Substitutions in a minibinder against a putative thioesterase

The binder covers a surface made mostly of loops, with a short stretch of strand, where hydrophobic side chains lie among charged ones. This surface belongs to a putative thioesterase superfamily protein from Pseudomonadota. All structures and binding outcomes here are predicted, not measured.

Target sequence: MTKHPGLSICVPMTVPFFDVDALHIVWHGHYVKYLEIARCALLDKLGYNYDTMRAAGYAWPVVTMQLKYVRPAVFGQKILIDAHIREWESRLRIAYLITDADSGERLTQAETTQVAVLLETREMQFETPQDWQHIIRQVMQSET

Starting minibinder, 89 residues: PFDLARRILREMSREDRRRLARAIELAIDLGPDLVYSPSKRGPVERFDGRYTLYRFDGILVLEDAEGREERFDASSWRAAYRIVARSLR

This is the structural model for those sequences.
Amino acid sequence: MTKHPGLSICVPMTVPFFDVDALHIVWHGHYVKYLEIARCALLDKLGYNYDTMRAAGYAWPVVTMQLKYVRPAVFGQKILIDAHIREWESRLRIAYLITDADSGERLTQAETTQVAVLLETREMQFETPQDWQHIIRQVMQSET
Amino acid sequence: PFDLARRILREMSREDRRRLARAIELAIDLGPDLVYSPSKRGPVERFDGRYTLYRFDGILVLEDAEGREERFDASSWRAAYRIVARSLR
Repeated sequence: MTKHPGLSICVPMTVPFFDVDALHIVWHGHYVKYLEIARCALLDKLGYNYDTMRAAGYAWPVVTMQLKYVRPAVFGQKILIDAHIREWESRLRIAYLITDADSGERLTQAETTQVAVLLETREMQFETPQDWQHIIRQVMQSET
Repeated sequence: PFDLARRILREMSREDRRRLARAIELAIDLGPDLVYSPSKRGPVERFDGRYTLYRFDGILVLEDAEGREERFDASSWRAAYRIVARSLR
């Protein structure tokens, strides 16, 4: 699927001291937070954030996550966290690329999958909510 | 095999067959051991009130309006997907 600009975001960040370990590199677990920062920003951009999801009666847990650590990020490094939605109808599948902001060098690749779960029953849904799908279709139509 | 499923697919709209294919693909990708359905038989309706796909334990069940069922254990989920995907050609 072609990367749609309306379903993508690029978030700059500087690696803080408290994210690095004794080897002076980012401990691999902190990348999960970086993904969430970009995902939250993307959902905010779309106007359908986690508050919207909860108000509609859904949780959207991450059910799978894959990361590939190509090259470690270091304290003080300026990075870009790119996120784009790959699938939105049955699940929310987001692909991520973290790069050095100055050189463009690839640091980390990732993918997350979230599903809609009804809060009241805790039942996983085979489809994302229709209001979510409506917003995505409007974004795709208005920016093509 | 899977005669009921093939009958159901002939009656479904193309859009509903696409939705069904995506649902089965999601189940395949997440695997039979995922536990996000605490009820024994969670109602997971995907199709305009006539047909239901739901998951019970490691089994996908496709049910028609008369309550007839086609059951796919985990080893047959990919076969179910192929049947639906072929109906979209």

At the start, the binder's second helix lays A23, L26 and L30 against a target patch that includes V115, M124 and F126. Its R19, R22 and D29 form salt bridges with target E127, E89 and R91, respectively. Binder loop residues Y36 to S39 meet target P61, V63 and R122 to M124, while binder L53 reaches target F126 from a strand. Each round alters the baseline, the best design so far.

1. Should changing S to P at position 37 and P to D at position 38 make the design bind worse than the baseline? Result: Yes, it is predicted to bind far worse, and the starting design stays. In the binder's loop, S37 hydrogen-bonds to target E123 and P38 rests against target R122. The variant cannot be placed reliably, so its contacts are unknown. Losing the hydroxyl and moving a rigid proline may distort the loop.

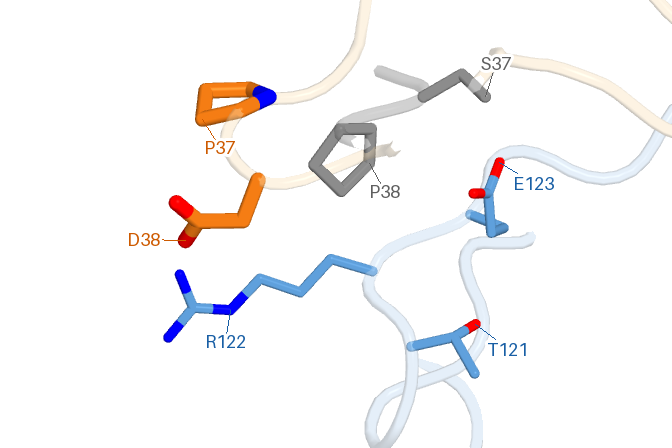
S to P at position 37 and P to D at position 38, overlaid on the earlier pose near target R122 and E123, with old side chains gray, new ones orange and target residues blue. Each close-up shows one of several predicted models, with close polar atoms joined by dashes; a bond that most other predictions lack is treated as absent in the text.

2. True or false: E to R at position 25 with A to M at position 27 would cost some binding. Result: False; predicted binding improves greatly, and this becomes the baseline. On the second helix, A27 only grazes target F126, whereas the longer M27 packs against both M124 and F126, plausibly filling hydrophobic space. Binder R25 gains a salt bridge to target E87, though it approaches the positive R91 and R93. Binder L60 also picks up target F126. The round does not separate the two substitutions.

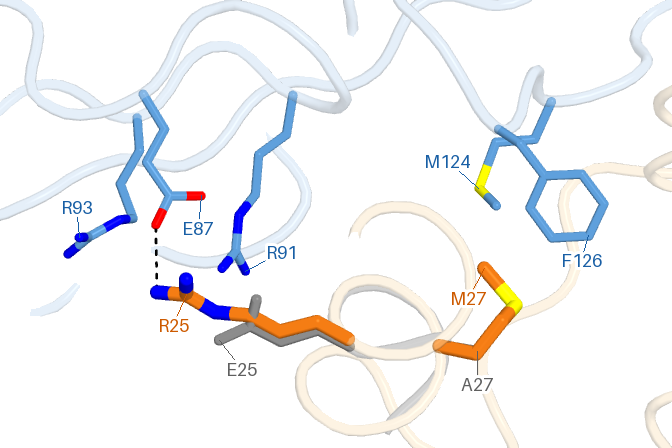
E to R at position 25 and A to M at position 27, with target E87, R91, R93, M124 and F126.

3. Tighter or looser binding after R to W at position 22, M to F at position 27 and E to W at position 45? Result: Much looser, as modelled, so the baseline stands. No dependable pose emerges. The substitutions remove binder R22's salt bridge to target E89 and put rigid rings where helix residue M27 and strand residue E45 meet target F126. Lost charge pairing, crowding or both could be responsible.

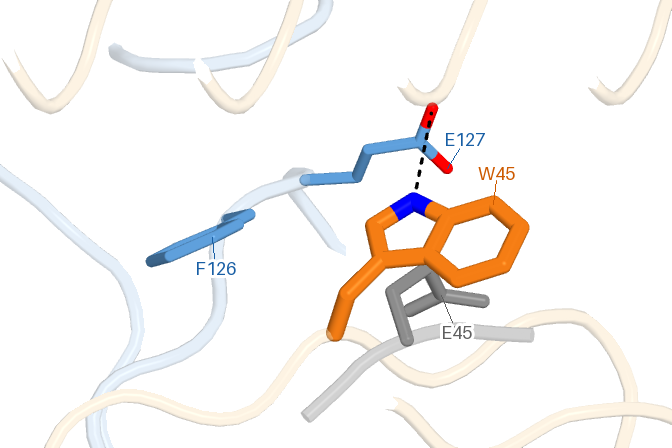
E to W at position 45, with target F126 and E127.

4. Following E to L at position 45 and Y to F at position 54, how does the design compare with the baseline? Result: It is predicted to bind worse and is dropped. Binder L45 keeps the contact with target F126 and removes a negative charge near E127, which looks favorable. On the second strand, F54 loses tyrosine's faint touch on target F126. Contacts elsewhere come and go, and losses at target P61 and V63 may outweigh the gains.

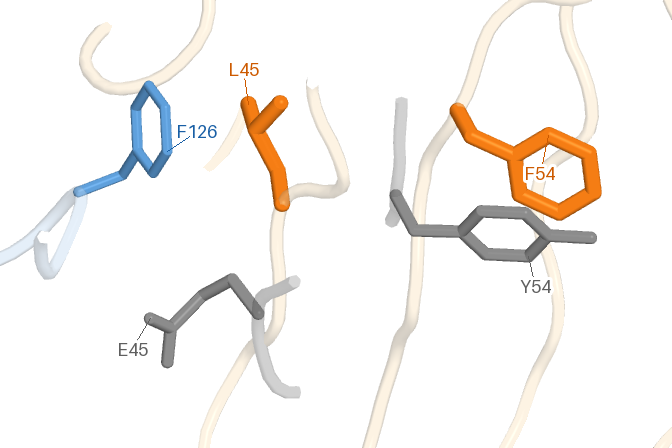
E to L at position 45 and Y to F at position 54 near target F126, with the old binder overlaid on the new pose.

5. Would a variant with G to S at position 42, P to G at position 43 and E to M at position 45 bind worse than the baseline? Result: No, it is expected to bind better, and all three carry forward. In the binder's loop, S42 gains packing against target F126, and G43 trades proline's packing for a backbone hydrogen bond with target M124. Uncharged M45 lies against target F126 and E127. Backbone pairing and relief of repulsion may repay the lost hydrogen bonds to target E123.

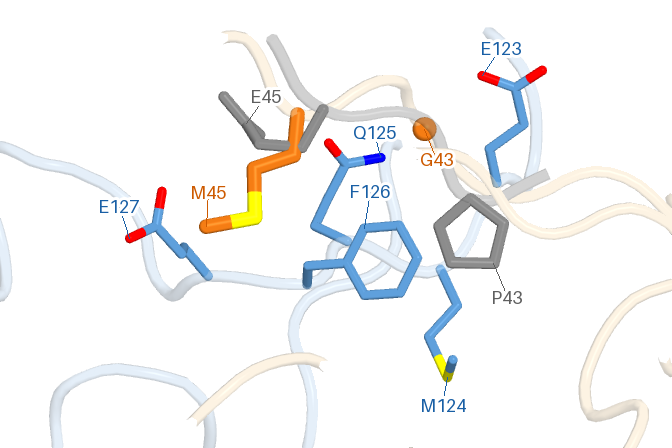
P to G at position 43 and E to M at position 45, along target E123 to E127.

6. True or false: L to R at position 30, Y to L at position 36 and L to M at position 53 would weaken binding. Result: True, the predicted loss is large, and the baseline is unchanged. Binder L30 covers target V63 and M124, but R30 pairs with target E87, close to the positive R91 and R93. Binder L36 loses target P61, binder M53 loses target F126, and the pose moves. New salt bridges apparently cannot replace this hydrophobic packing.

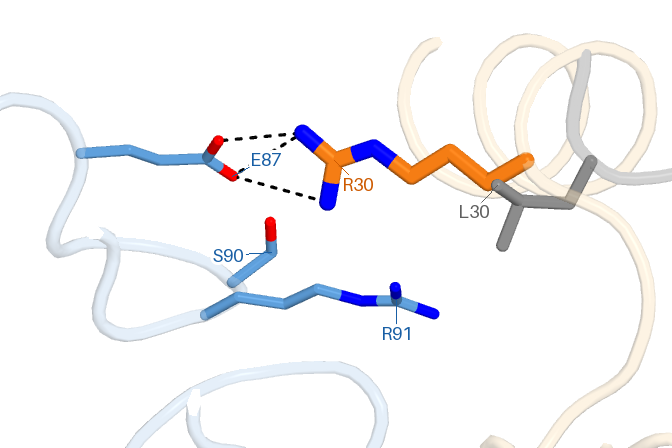
L to R at position 30 near target E87, S90 and R91, with the old binder overlaid on the new pose.

7. Tighter or looser after R to A at position 25 and R to K at position 55? Result: Neither, really; predicted binding is about the same, and the baseline is kept. By now binder R25 only brushes target R91, and A25 makes no lasting contact. Either residue at position 55 just skims target F126. Both positions seem peripheral, which hints that M27 matters more in round 2.

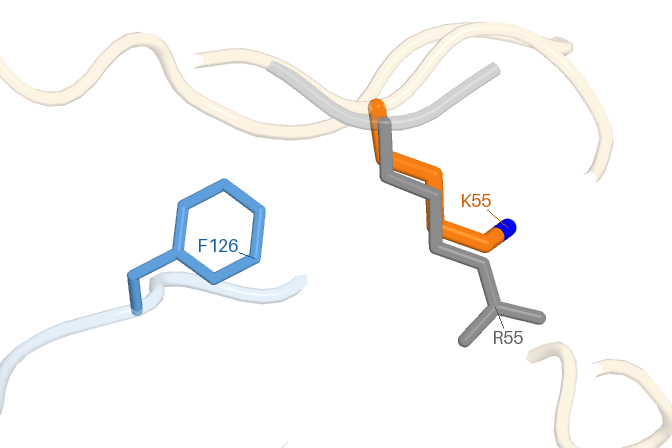
R to K at position 55, with target F126.

8. How does binding compare following R to D at position 22, D to I at position 29 and S to R at position 39? Result: It is computed to be far worse, so none is kept. Binder D22 faces target E89 with a like charge in place of a salt bridge. Binder I29 touches target R91 but cannot pair with its charge, and R39 finds no steady partner. Breaking the helix's charge complementarity is a likely cause.

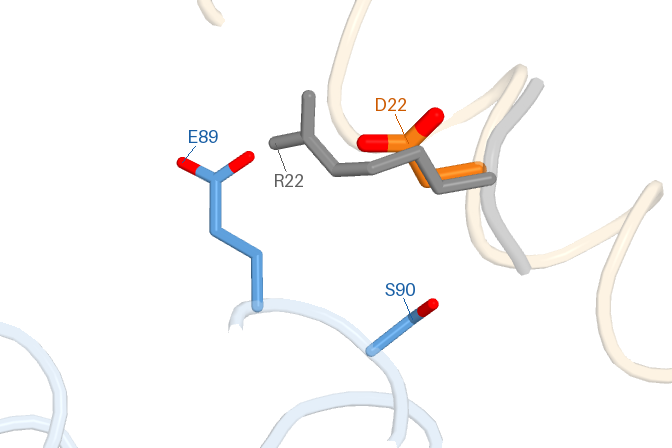
R to D at position 22, with target E89 and S90.

9. Should P to D at position 38 and S to D at position 39 leave binding worse than the baseline's? Result: Yes, worse in the prediction, and the pair is set aside. Binder D38 turns packing against target R122 into a salt bridge, while D39 has no stable contact. Backbone pairing with target M124 slips from binder G43 to V44. Proline's hold on the loop's shape may be worth more than the new charge pair.

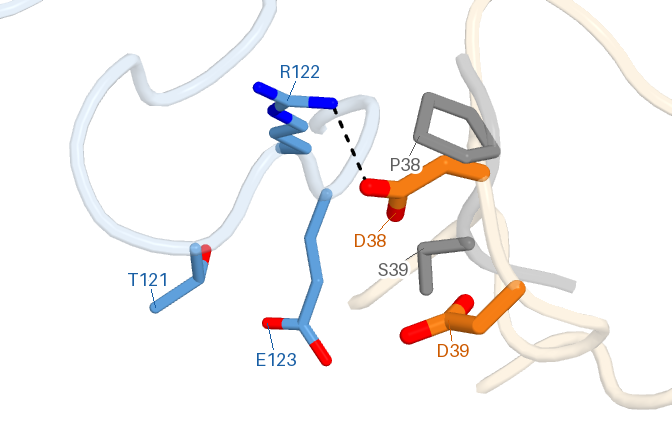
P to D at position 38 and S to D at position 39, with target T121, R122 and E123.

10. True or false: R to E at position 19, D to Q at position 29 and S to Y at position 37 would cost binding. Result: True, predicted binding falls sharply, and the baseline holds. Binder R19 and D29 normally pair with target E127 and R91, and S37 hydrogen-bonds to the backbone of target R122. The variant has no trustworthy pose, but reversing one charge, erasing another and enlarging a small loop residue could each contribute.

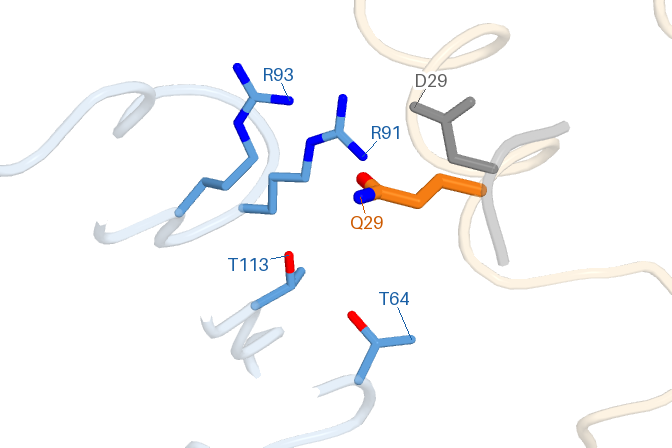
D to Q at position 29, overlaid on the earlier pose near target T64, R91, R93 and T113.

11. Is binding tighter or looser after S to N at position 42 and G to F at position 43? Result: Far looser, by prediction, so neither is adopted. Binder N42 loses serine's contact with target F126. Binder F43 loses the backbone hydrogen bond to target M124 and hardly reaches Q125. This loop probably needs small residues to bring its backbone close.

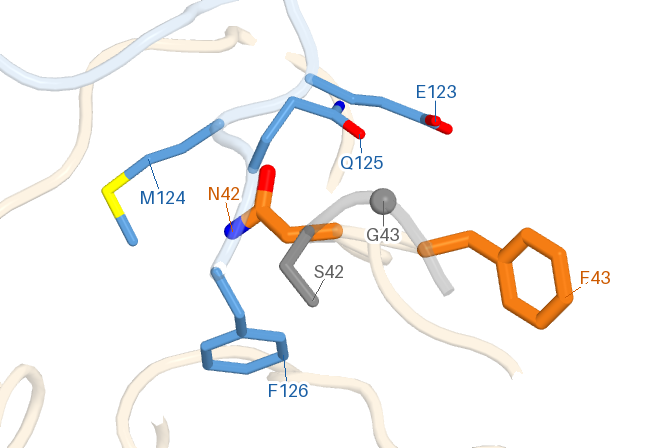
S to N at position 42 and G to F at position 43, along target E123 to F126.

12. Following M to A at position 27, G to A at position 43 and M to L at position 45, how does the design compare? Result: It is modelled as binding worse, and the baseline remains. Binder A27 gives up methionine's packing against target M124 and F126. Binder A43 now touches both, and the backbone bond to M124 passes to binder S42. Since L45 keeps methionine's partners, positions 27 and 43 are the likelier causes.

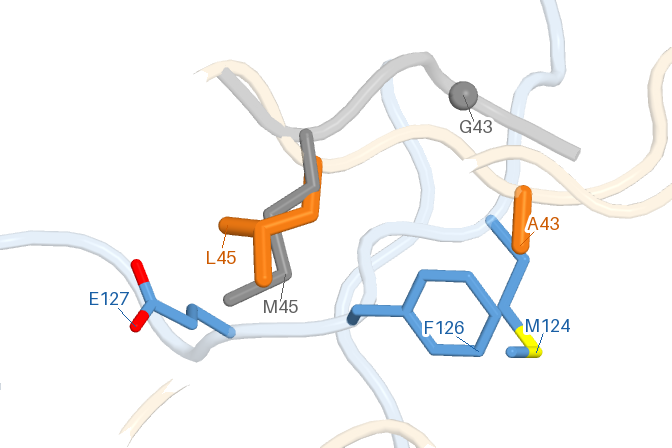
G to A at position 43 and M to L at position 45 near target M124, F126 and E127, with the old binder overlaid on the new pose.

13. Would L to N at position 26 with L to Y at position 53 bind worse than the baseline? Result: Yes, much worse binding is expected, and both are discarded. Binder L26 spans target S90, R91, V115 and F126. N26 adds a hydrogen bond to R91 but abandons the hydrophobic V115 and F126. Binder Y53 still meets target F126, though L60 no longer does. A polar residue seems ill suited to position 26, and the larger ring may disturb its neighbors.

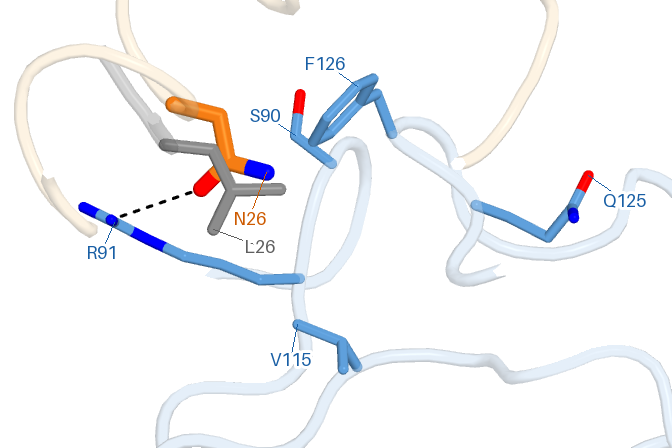
L to N at position 26, with target S90, R91, V115 and F126.

14. True or false: R to F at position 22 and L to R at position 60 would reduce binding. Result: True, by a wide predicted margin, so the baseline stays. Binder F22 cannot form arginine's salt bridge and scarcely reaches target E89. On the third strand, R60 loses leucine's contact with target F126, and the binder shifts. Each substitution appears mismatched: a nonpolar ring beside a charge, and a charge in a nonpolar cluster.

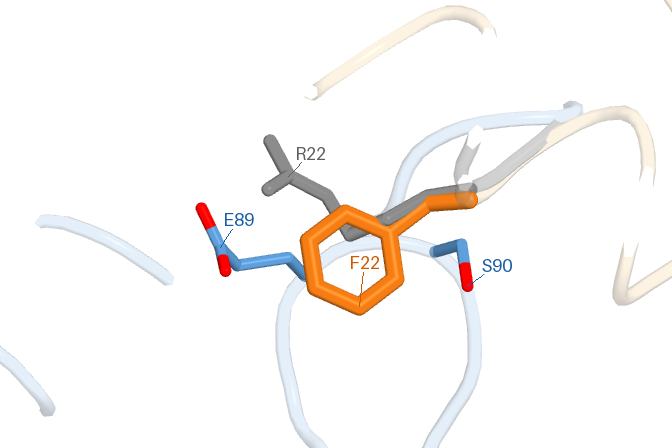
R to F at position 22, with target E89 and S90.

15. Tighter or looser after D to W at position 29, Y to G at position 36 and L to I at position 60? Result: Much looser in the model, and the variant is dropped. Binder W29 spreads over target V63, T64, R91 and T113 but forfeits the salt bridge. Binder G36 and I60 lose target P61 and F126, respectively. The broad tryptophan contact seemingly fails to offset these losses.

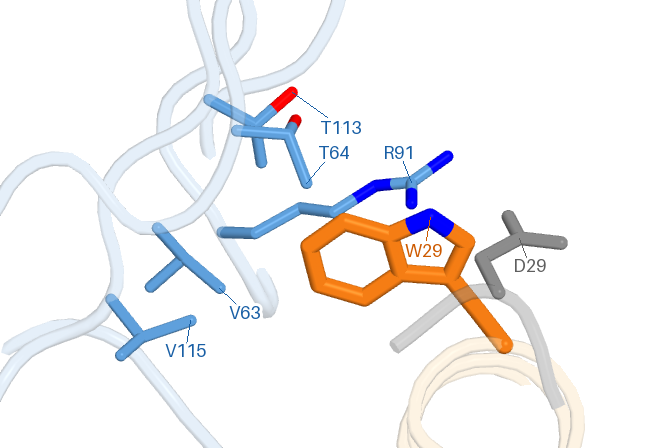
D to W at position 29, with target V63, T64, R91 and T113.

16. How does the design compare with the baseline following Y to W at position 54 and L to I at position 60? Result: Predicted binding is probably worse, so the pair is not kept. Binder position 54 only grazes target F126 with either ring, while I60 again lacks leucine's contact with it. Isoleucine branches nearer the backbone and may fit less well here.

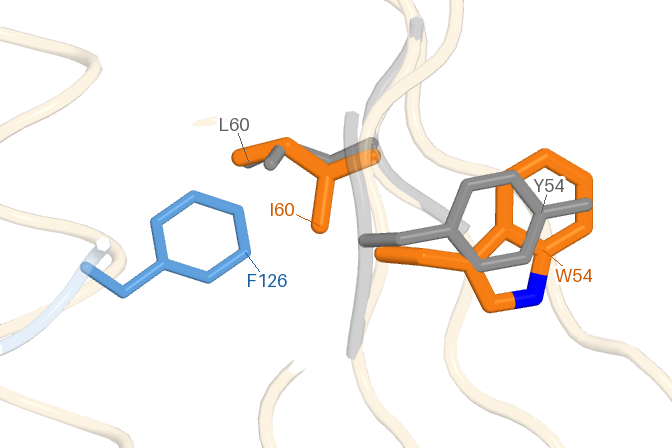
Y to W at position 54 and L to I at position 60, with target F126.

17. Should M to L at position 45 with Y to W at position 54 bind worse than the baseline? Result: No, it is predicted to bind better and becomes the baseline. Binder L45 retains target F126 and E127, W54 remains marginal to the interface, and S37 gains packing against target E123. These contacts do not clearly explain the gain. W54's presence here does point to I60 as the likelier liability in round 16.

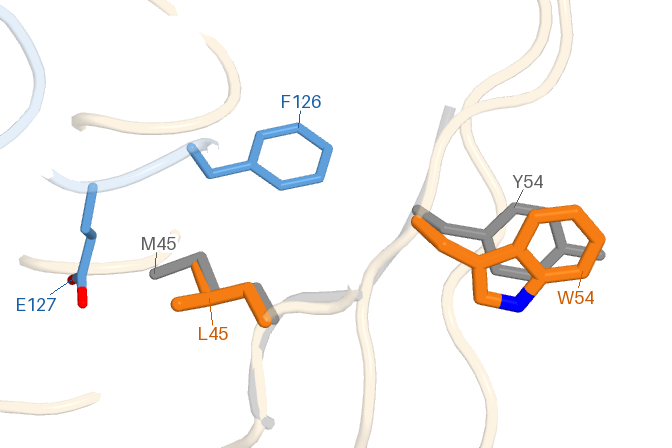
M to L at position 45 and Y to W at position 54, with target F126 and E127.

The round 17 design is the best overall, with a confidently modelled interface and far better predicted binding than the start. It carries R25 and M27 from round 2, S42 and G43 from round 5, and L45 and W54 from round 17.

Final sequence: PFDLARRILREMSREDRRRLARAIRLMIDLGPDLVYSPSKRSGVLRFDGRYTLWRFDGILVLEDAEGREERFDASSWRAAYRIVARSLR

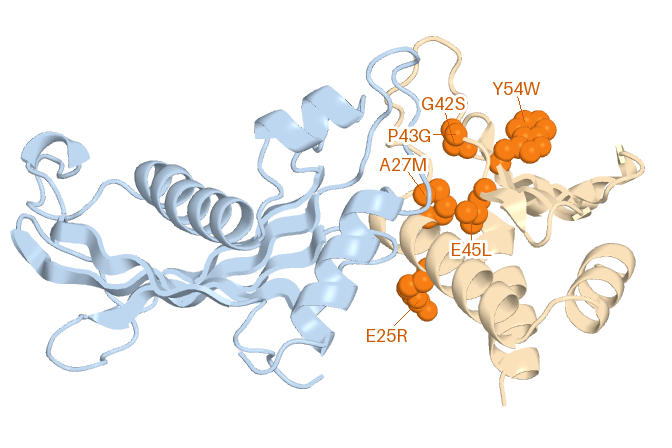
The final complex, with the target pale blue, the binder pale orange and side chains that differ from the start as orange spheres.

The predictions favor a binder that surrounds target F126 and M124 with mostly aliphatic side chains: A23, L26, M27 and L30 on the helix, and L45, L53 and L60 on the strands. Around this patch they favor complementary charges, positive at binder positions 19 and 22 for target E127 and E89, and negative at position 29 for target R91. In the binder's loops, they favor hydrophobic L34 and Y36 over target V63 and its surroundings, proline at 38, and small residues at 37, 42 and 43, which allow backbone pairing with target R122 and M124.

Because the substitutions come in groups, preferences at single positions remain inferences. With that caution, the predictions disfavor removing or reversing the paired charges, putting polar residues or larger rings into the hydrophobic cluster, and enlarging the small loop residues. A new salt bridge or hydrogen bond does not by itself mean better predicted binding when existing packing is lost.